A phenylalanine on one of the target's helices sits at the heart of this site, ringed by nanobody side chains. The target is PRTRC system protein C from Chloroflexota, possibly a single domain of it.

Target: MTTQEARYTRRVFKYGDKTFPDPGAEYTAEQVLQHLRQFLPELGHAKTEEKTLDDGTLEITFSKQVTRKGSL

Starting nanobody: QVQLQESGGGLVQAGGSLRLSCAASGRTSSIYLMGWFRKAPGKEREFVAAINWYNGDTYYADSVKGRFAFSRDNAKNTVYLQMNSLKPEDTAVYYCVALAFIRSSSGPPKGILYWGQGTQVTVSS

Computed backbone of the complex, before any changes:
């Protein structure tokens, strides 16, 4: 099924237990993260993970990448 | 498009308190986050604190957590950084910063950082 209304017209951006407002549909999750990195340096190595919730909300979580020692 | 004016810096004894203020003007409806950064001699500019412009959630660097409190006056475009239990290592120029998302009907989307001029905080032992 395809919708002309983007499935993520409601977006929630999360980092830990905190949320950030959606700055507008014209910004991709990566663009939001890029701007947040300039402001919150701890997000410097963060990546986006996306999940569509049951109510249709696109939940975007910024998480720090975990690098395993033996997997170089 | 956003102008920031800091105030409240000064000289204080270790263990003392100061309250920094930052007044925003211009296109303040575009502000997404407000924050404070600091620059000490010989060190890189360091994140101190941020506040979510919409819901008031606060974020703190580990070095200031529990000592600094960031707040916004809901009726004004002014934010405050209450600095308690100050230490000599808190000595720096403190900059108010705003992250604003500027909408454009025809251009690429932009998130822009606006910086204040800085206010000196000096903590003597």
């Amino acid at each position: 099924m395809t919708t002309q209304e983007a499935r993520y017209t409601r977006r929630v951006f999360k980092y830990g237990d905190k949320t950030f407002p959606d700055p507008g549909a014209e910004y991709t999750a990566e663009q939001v993260l890029q701007h947040l990195r300039q402001f919150l340096p701890e997000l410097g190595h963060a990546k986006t993970e996306e999940k569509t919730l049951d109510d249709g909300t696109l939940e975007i979580t910024f998480s720090k990448q975990v690098t395993r020692k033996g997997s170089l | 498009q956003v102008q920031l004016q800091e105030s409240g810096g000064g000289l204080v004894q270790a263990g003392g308190s100061l309250r920094l203020s930052c007044a925003a003007s211009g296109r303040t409806s575009s502000i997404y986050l407000m924050g404070w950064f600091r620059k000490a001699p010989g060190k890189e500019r360091e994140f101190v604190a941020a506040i979510n412009w919409y819901n008031g959630d606060t974020y703190y660097a580990d070095s200031v957590k529990g000592r600094f409190a960031f707040s916004r006056d809901n009726a004004k475009n002014t934010v405050y950084l209450q600095m308690n239990s100050l230490k000599p290592e808190d000595t720096a120029v403190y900059y108010c910063v705003a992250l604003a998302f500027i909408r454009s009907s025809s251009g690429p989307p932009k998130g822009i950082l606006y910086w204040g001029q800085g206010t000196q905080v000096t903590v003597s032992s």

Numbering runs sequentially along each chain rather than following an antibody scheme. That phenylalanine is Phe39, with His35 and Leu36 on the same helix. The site also includes a strand carrying Lys18, Thr19 and Phe20, and loops bearing Pro21 to Tyr27 and Leu40 to Glu42. All structures and outcomes here are computed, not measured, with each effect judged by comparing predicted interfaces. Every variant is built on the best design so far, called the template.

## Variant 1: Y32M+L99M+F101T

In CDR1, Tyr32 rests against the target's Phe20, Pro21, Pro23 and Leu36 and hydrogen-bonds to the Pro21 backbone. In CDR3, Leu99 touches target His35 and Phe39, while Phe101 meets Pro23, Tyr27 and His35.

The variant is a far poorer predicted binder, with no reliable pose. Removing two aromatic rings probably costs broad nonpolar contact, though no single mutation can be blamed.

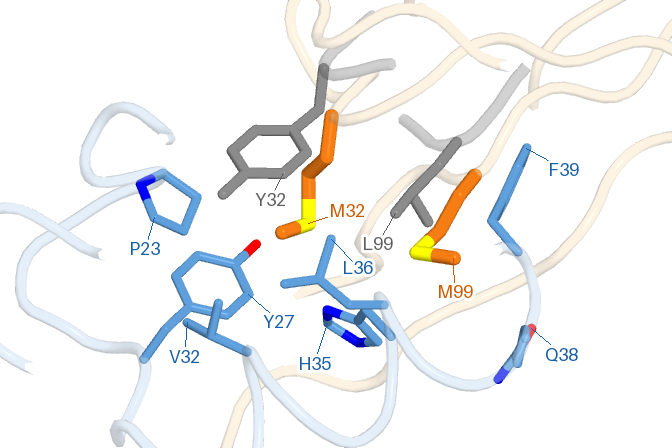
Y32M and L99M near target Pro23, His35 and Phe39, with old side chains gray, new ones orange and target residues blue. These views use one predicted model apiece and draw its polar contacts as dashes; some don't hold up in repeat predictions, and the text doesn't count them.

## Variant 2: L99I+F101N

These mutations alter the same CDR3 pair, Leu99 on the target helix and Phe101 between target Pro23, Tyr27 and His35.

By the model, the result is less likely to bind, and its placement is uncertain. Small, polar asparagine may be a weak substitute among those rings, or isoleucine's earlier branching may fit the helix badly.

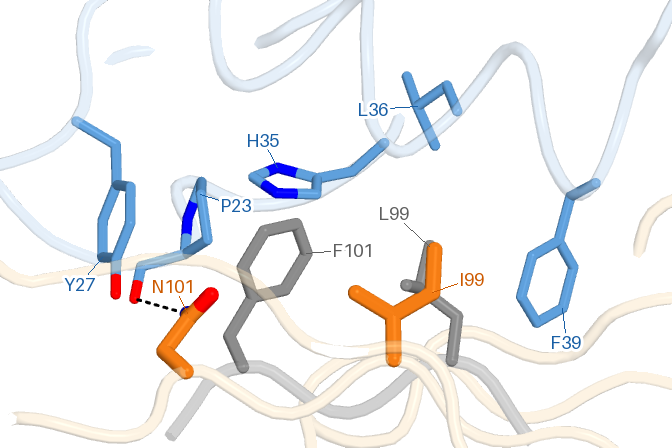
F101N and L99I beside target Tyr27, His35 and Phe39.

## Variant 3: G111P

Gly111 in CDR3 has no side chain and hydrogen-bonds to the target's His35 through its backbone.

Proline makes a better predicted binder, which becomes the template. Its ring packs against His35 in place of the hydrogen bond. Nearby, the backbone bond to target Tyr27 passes from Lys110 to Pro109, while in CDR2 Asn55 gains a hydrogen bond to target Thr19. Proline plausibly helps by adding nonpolar surface and stiffening the loop.

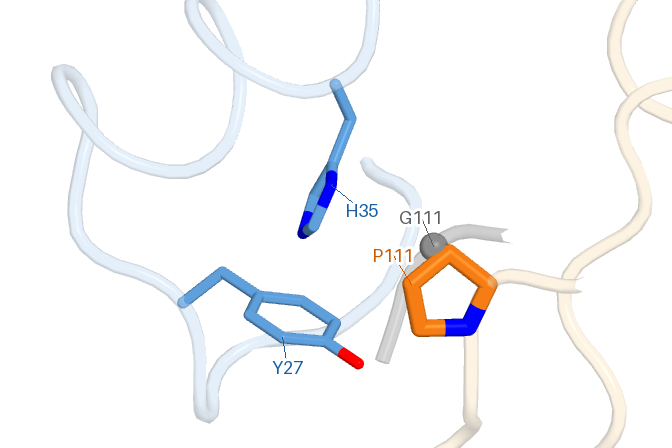
G111P with target Tyr27 and His35.

## Variant 4: L33F+M34V+Y59R

Leu33 in CDR1 now contacts target Phe39 and Leu40, and its neighbor Met34 only grazes Phe39. Tyr59 in CDR2 lies across the target's Lys18, Phe20 and Leu40.

The model finds this variant far less likely to bind and cannot place it with confidence. One possible cause is that arginine brings a positive charge close to target Lys18.

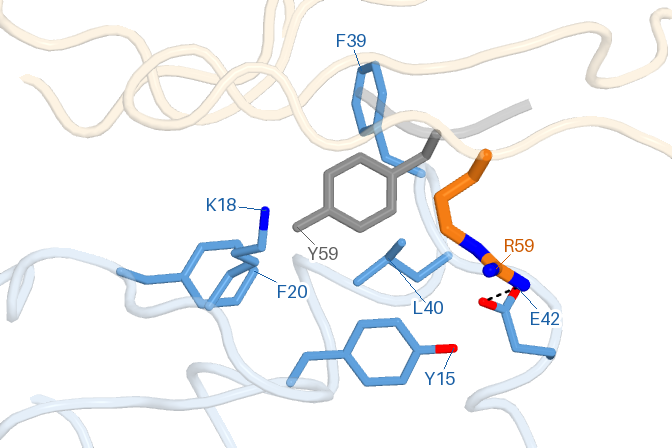
Y59R among target Lys18, Phe20, Leu40 and Glu42.

## Variant 5: L33F+Y59R

Here Met34 stays, while Leu33, on target Phe39 and Leu40, and Tyr59, beside target Lys18, change as before.

This too is a much poorer predicted binder without a dependable pose. The drop therefore does not require M34V. In this template the other two mutations suffice, whether through charge, bulk or both.

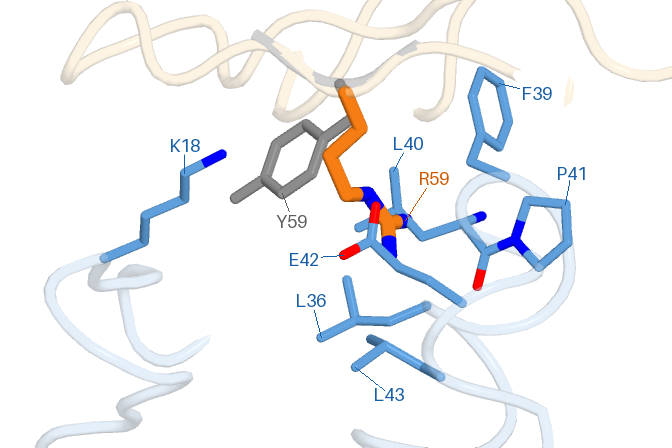
Y59R near target Lys18, Leu40 and Glu42, with the variant laid onto the template's pose.

## Variant 6: N52D+Y54R+Y59R

All three positions lie in CDR2. Asn52 hydrogen-bonds to the target's Thr19 backbone, Tyr54 leans on target Pro21, and Tyr59 covers target Lys18, Phe20 and Leu40.

The combination is more likely to bind, by the model, and is carried forward. The pose shifts. Asp52 and the existing Asp57 form salt bridges with target Lys18, and Arg54 takes over the Thr19 backbone bond. Arg59 touches target Leu40 and pairs with Glu42, although it sits near Lys18. Tyr32 gives up its Pro21 hydrogen bond and its contacts with target Pro23 and Leu36. The aspartates may offset the repulsion between Arg59 and Lys18, but the credit belongs to the set.

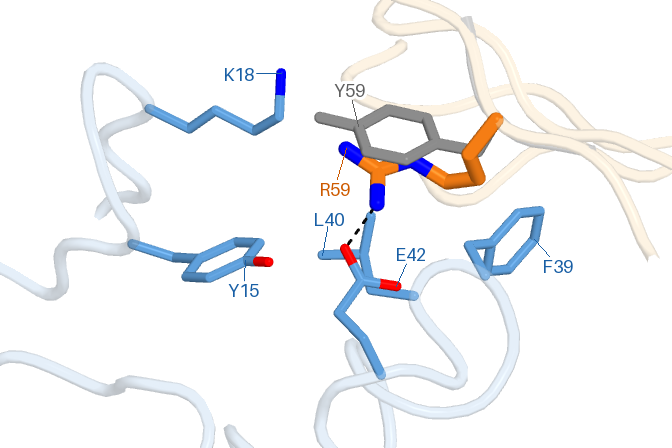
Y59R with target Lys18, Leu40 and Glu42, the old binder laid onto the new pose.

## Variant 7: Y32N+R59F+P109F

Tyr32 now rests on target Phe20 and Pro21, Arg59 bridges to target Glu42, and Pro109 in CDR3 touches target Pro21.

A far poorer predicted binder results, and no trustworthy pose emerges. The variant gives up an aromatic contact, a charge pair and a loop-stiffening proline at once, and any of these could matter.

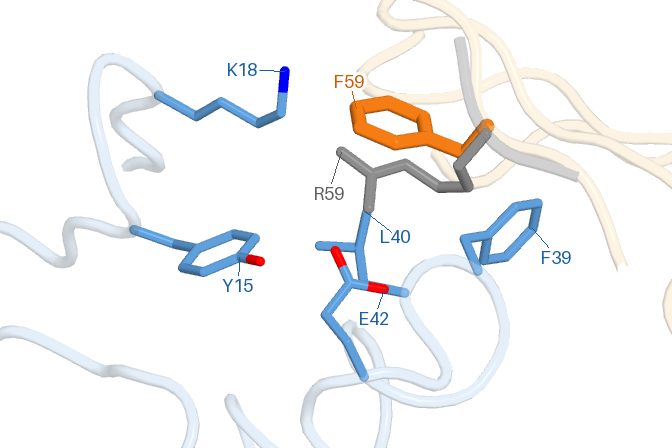
R59F near target Lys18, Leu40 and Glu42, with the variant laid onto the template's pose.

## Variant 8: L33F+M34V

In the current pose, Leu33 sits among the target's Phe20, Phe39 and Leu40, and Met34 still just brushes Phe39.

This pair gives a better predicted binder and joins the template. Phe33 keeps the same partners, perhaps filling the space between them more fully, while Val34 stays peripheral. Framework Phe37 gains contact with target Gln38, and Arg59 with target Pro41.

Notice that this sequence differs from variant 4 only by N52D+Y54R. The same mutations can fare very differently depending on their neighbors.

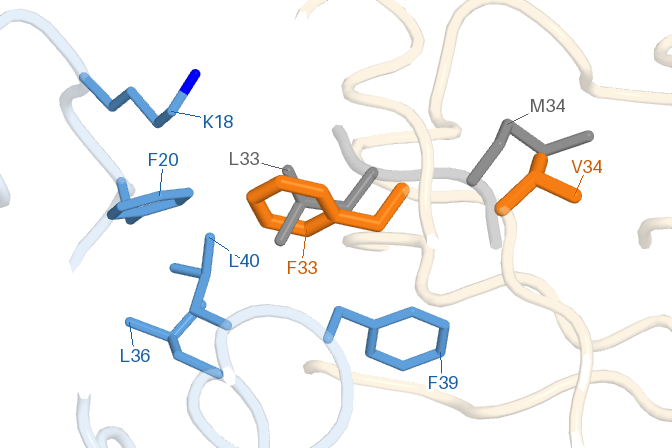
L33F and M34V by target Phe20, Phe39 and Leu40.

## Variant 9: F33L+A50M

Phe33 returns to leucine at target Phe20, Phe39 and Leu40. Ala50 in CDR2, whose methyl group touches target Phe39, becomes methionine.

The design is much less likely to bind, by the model, and has no settled pose. Leu33 served in earlier templates, so suspicion falls on methionine crowding Phe39, although A50M is not tested alone.

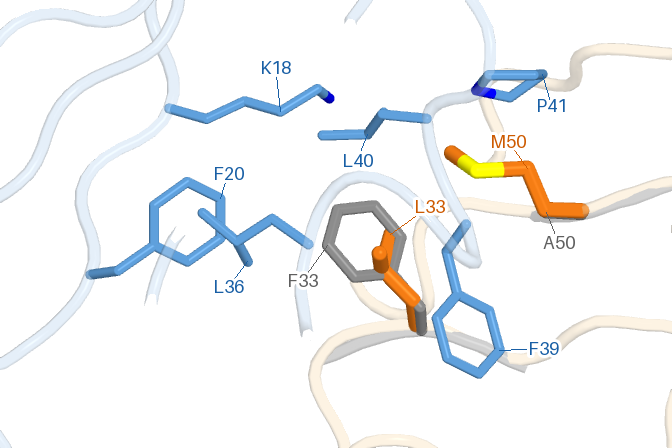
F33L and A50M around target Phe20, Phe39 and Leu40, with the variant laid onto the template's pose.

## Variant 10: W53L

Trp53 lies in CDR2 but makes no consistent contact with the target.

Predicted binding is essentially unchanged, and the template keeps tryptophan. Leu53 also finds no steady partner, and a few contacts shuffle around Phe37 and Arg59. The position seems to contribute little directly.

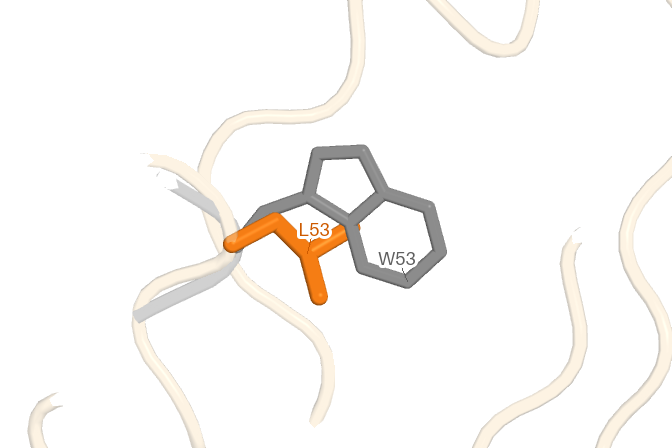
W53L, with no target residue close enough to draw.

## Variant 11: A50I+P108R

Ala50 meets target Phe39, and Pro108 in CDR3 lies against target Pro23.

Together the mutations make a far poorer predicted binder. Ile50 still touches Phe39, but framework Phe47 no longer does, and Phe37 loses target Gln38. Arg108 contacts target Gly24 instead of Pro23. Extra bulk at position 50 may push the framework away, which would agree with variant 9, though losing the proline could also contribute.

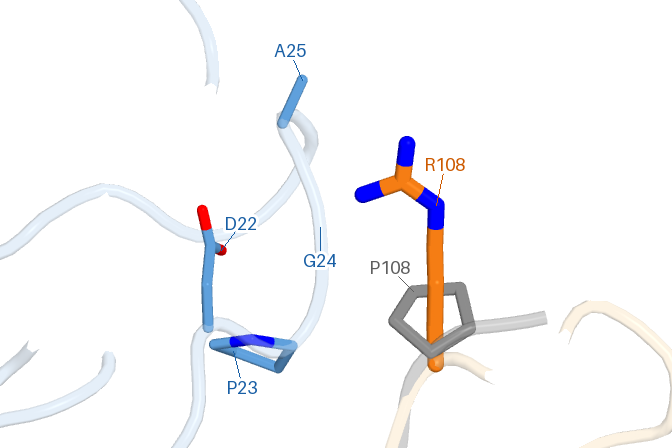
P108R beside target Asp22, Pro23 and Gly24.

## Variant 12: Y32R+G35L

Tyr32 covers target Phe20 and Pro21, while the nanobody's Gly35, at the end of CDR1, lies just within reach of target Phe39.

By the model, binding is far less likely, and the pose is unresolved. Arginine puts a charge on a nonpolar patch, and leucine may take up room that Phe39 needs.

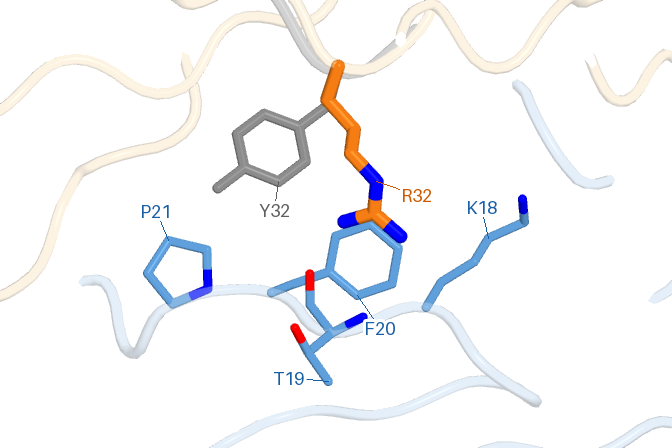
Y32R near target Phe20 and Pro21, with the variant laid onto the template's pose.

## Variant 13: Y32E+F33Y+G35P

Three CDR1 residues change: Tyr32 on target Phe20 and Pro21, Phe33 among target Phe20, Phe39 and Leu40, and Gly35 at the edge of Phe39.

The outcome is a much poorer predicted binder that the model cannot position reliably. A carboxylate and a hydroxyl would both face nonpolar surfaces, and proline could distort the backbone. Their effects cannot be separated.

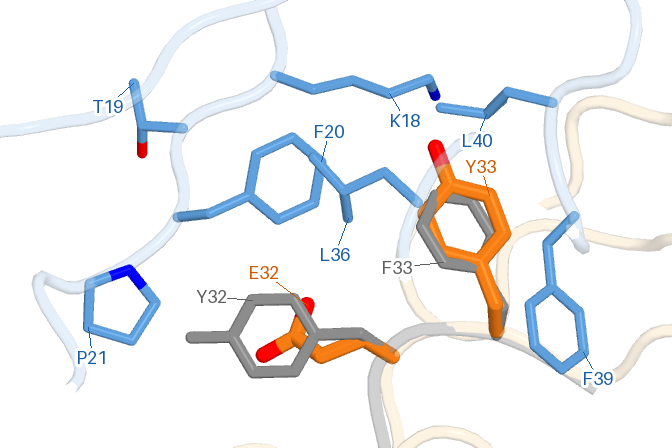
F33Y and Y32E near target Phe20, Pro21 and Phe39, with the variant laid onto the template's pose.

## Variant 14: F101W

In this template, Phe101 of CDR3 packs against the target's Phe20 and Pro21.

Tryptophan leaves the design about as likely to bind, by the model, so phenylalanine stays. Trp101 keeps both partners, reaches target Leu36 and hydrogen-bonds to the Pro21 backbone. There seems to be room for a larger ring, but extra contacts need not bring a predicted gain.

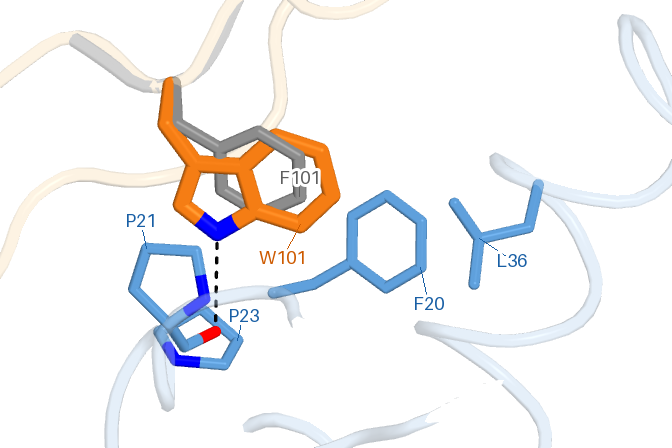
F101W with target Phe20, Pro21 and Leu36.

## Variant 15: F101Y

This mutation adds a hydroxyl to the same ring that lies on target Phe20 and Pro21.

The tyrosine variant is a poorer predicted binder. Tyr101 retains Pro21 but loses Phe20. Since tryptophan is tolerated, size alone is an unlikely cause. More probably, a hydroxyl at the ring's tip finds no partner in this nonpolar spot.

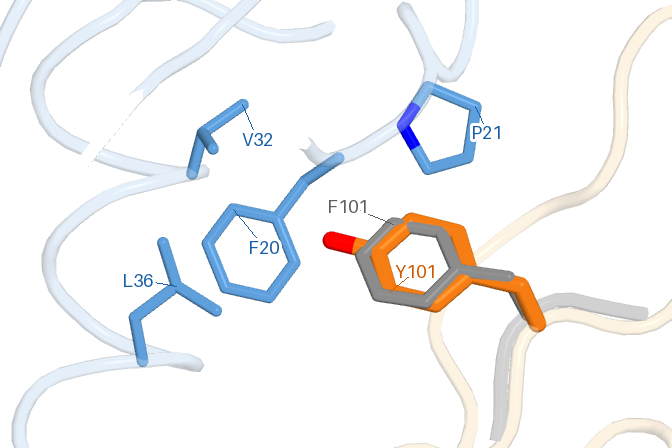
F101Y with target Phe20, Pro21 and Leu36.

## Variant 16: R59L+P111A

Arg59 lies near target Lys18, touches Leu40 and Pro41, and pairs with Glu42. Pro111 nestles against the target's Pro23, Tyr27 and His35.

The model rates this variant far less likely to bind. The pose shifts, and Leu59 contacts target Lys18, Phe20 and Leu40 with no Glu42 bridge. Ala111 keeps only His35, and Asp52 loses its salt bridge to Lys18. Tyr32 recovers several original contacts but leaves Phe20. Weakening both the charge network and the CDR3 packing probably explains the drop.

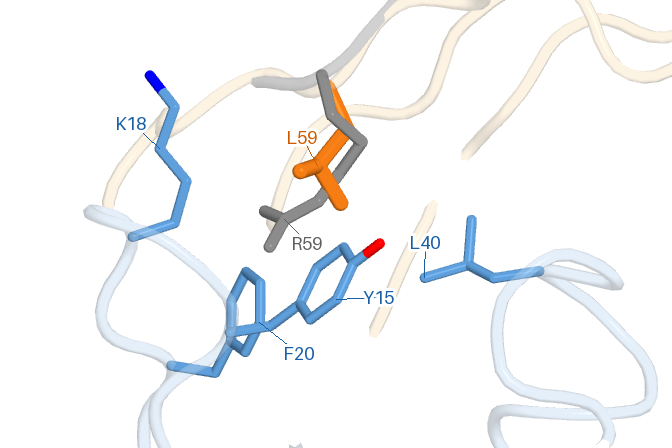
R59L near target Lys18, Phe20 and Leu40, the old binder laid onto the new pose.

## What the target wants

The best design is variant 8, carrying L33F+M34V+N52D+Y54R+Y59R+G111P. It is a far better predicted binder than the start, with a confidently modelled interface.

Final nanobody: QVQLQESGGGLVQAGGSLRLSCAASGRTSSIYFVGWFRKAPGKEREFVAAIDWRNGDTRYADSVKGRFAFSRDNAKNTVYLQMNSLKPEDTAVYYCVALAFIRSSSGPPKPILYWGQGTQVTVSS

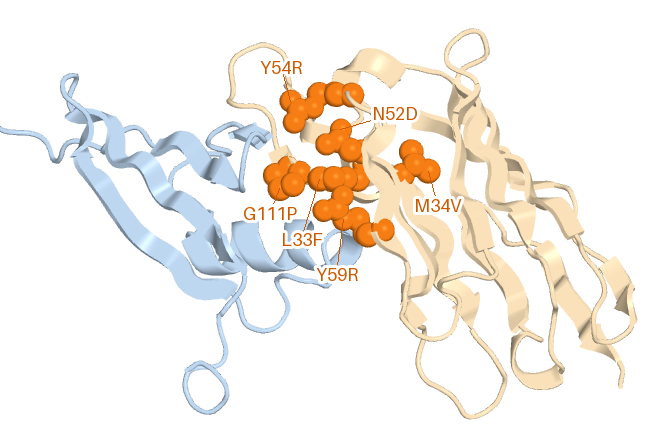
The final complex, with the target pale blue, the binder pale orange and side chains that differ from the start as orange spheres.

The predictions favor a nonpolar enclosure for target Phe39, built from Phe33, Phe37, Phe47, Val97, Leu99 and Leu113, with small residues at binder positions 35 and 50. Target Phe20 and Pro21 suit aromatic cover from Tyr32 and from phenylalanine or tryptophan at 101. Pro111 fits against target Pro23, Tyr27 and His35, and is the only gain traced to a single mutation.

Along CDR2, the predictions favor matched polar groups taken as a set: Asp52 and Asp57 for target Lys18, Arg54 for the Thr19 backbone, and Arg59 for Glu42. Position 53 tolerates leucine.

They disfavor tyrosine at 101. With less certainty, because the mutations came in groups, they also argue against bulk at 35 or 50, nonaromatic residues at 32 or 101, replacing the CDR3 prolines, and introducing Arg59 without its CDR2 partners.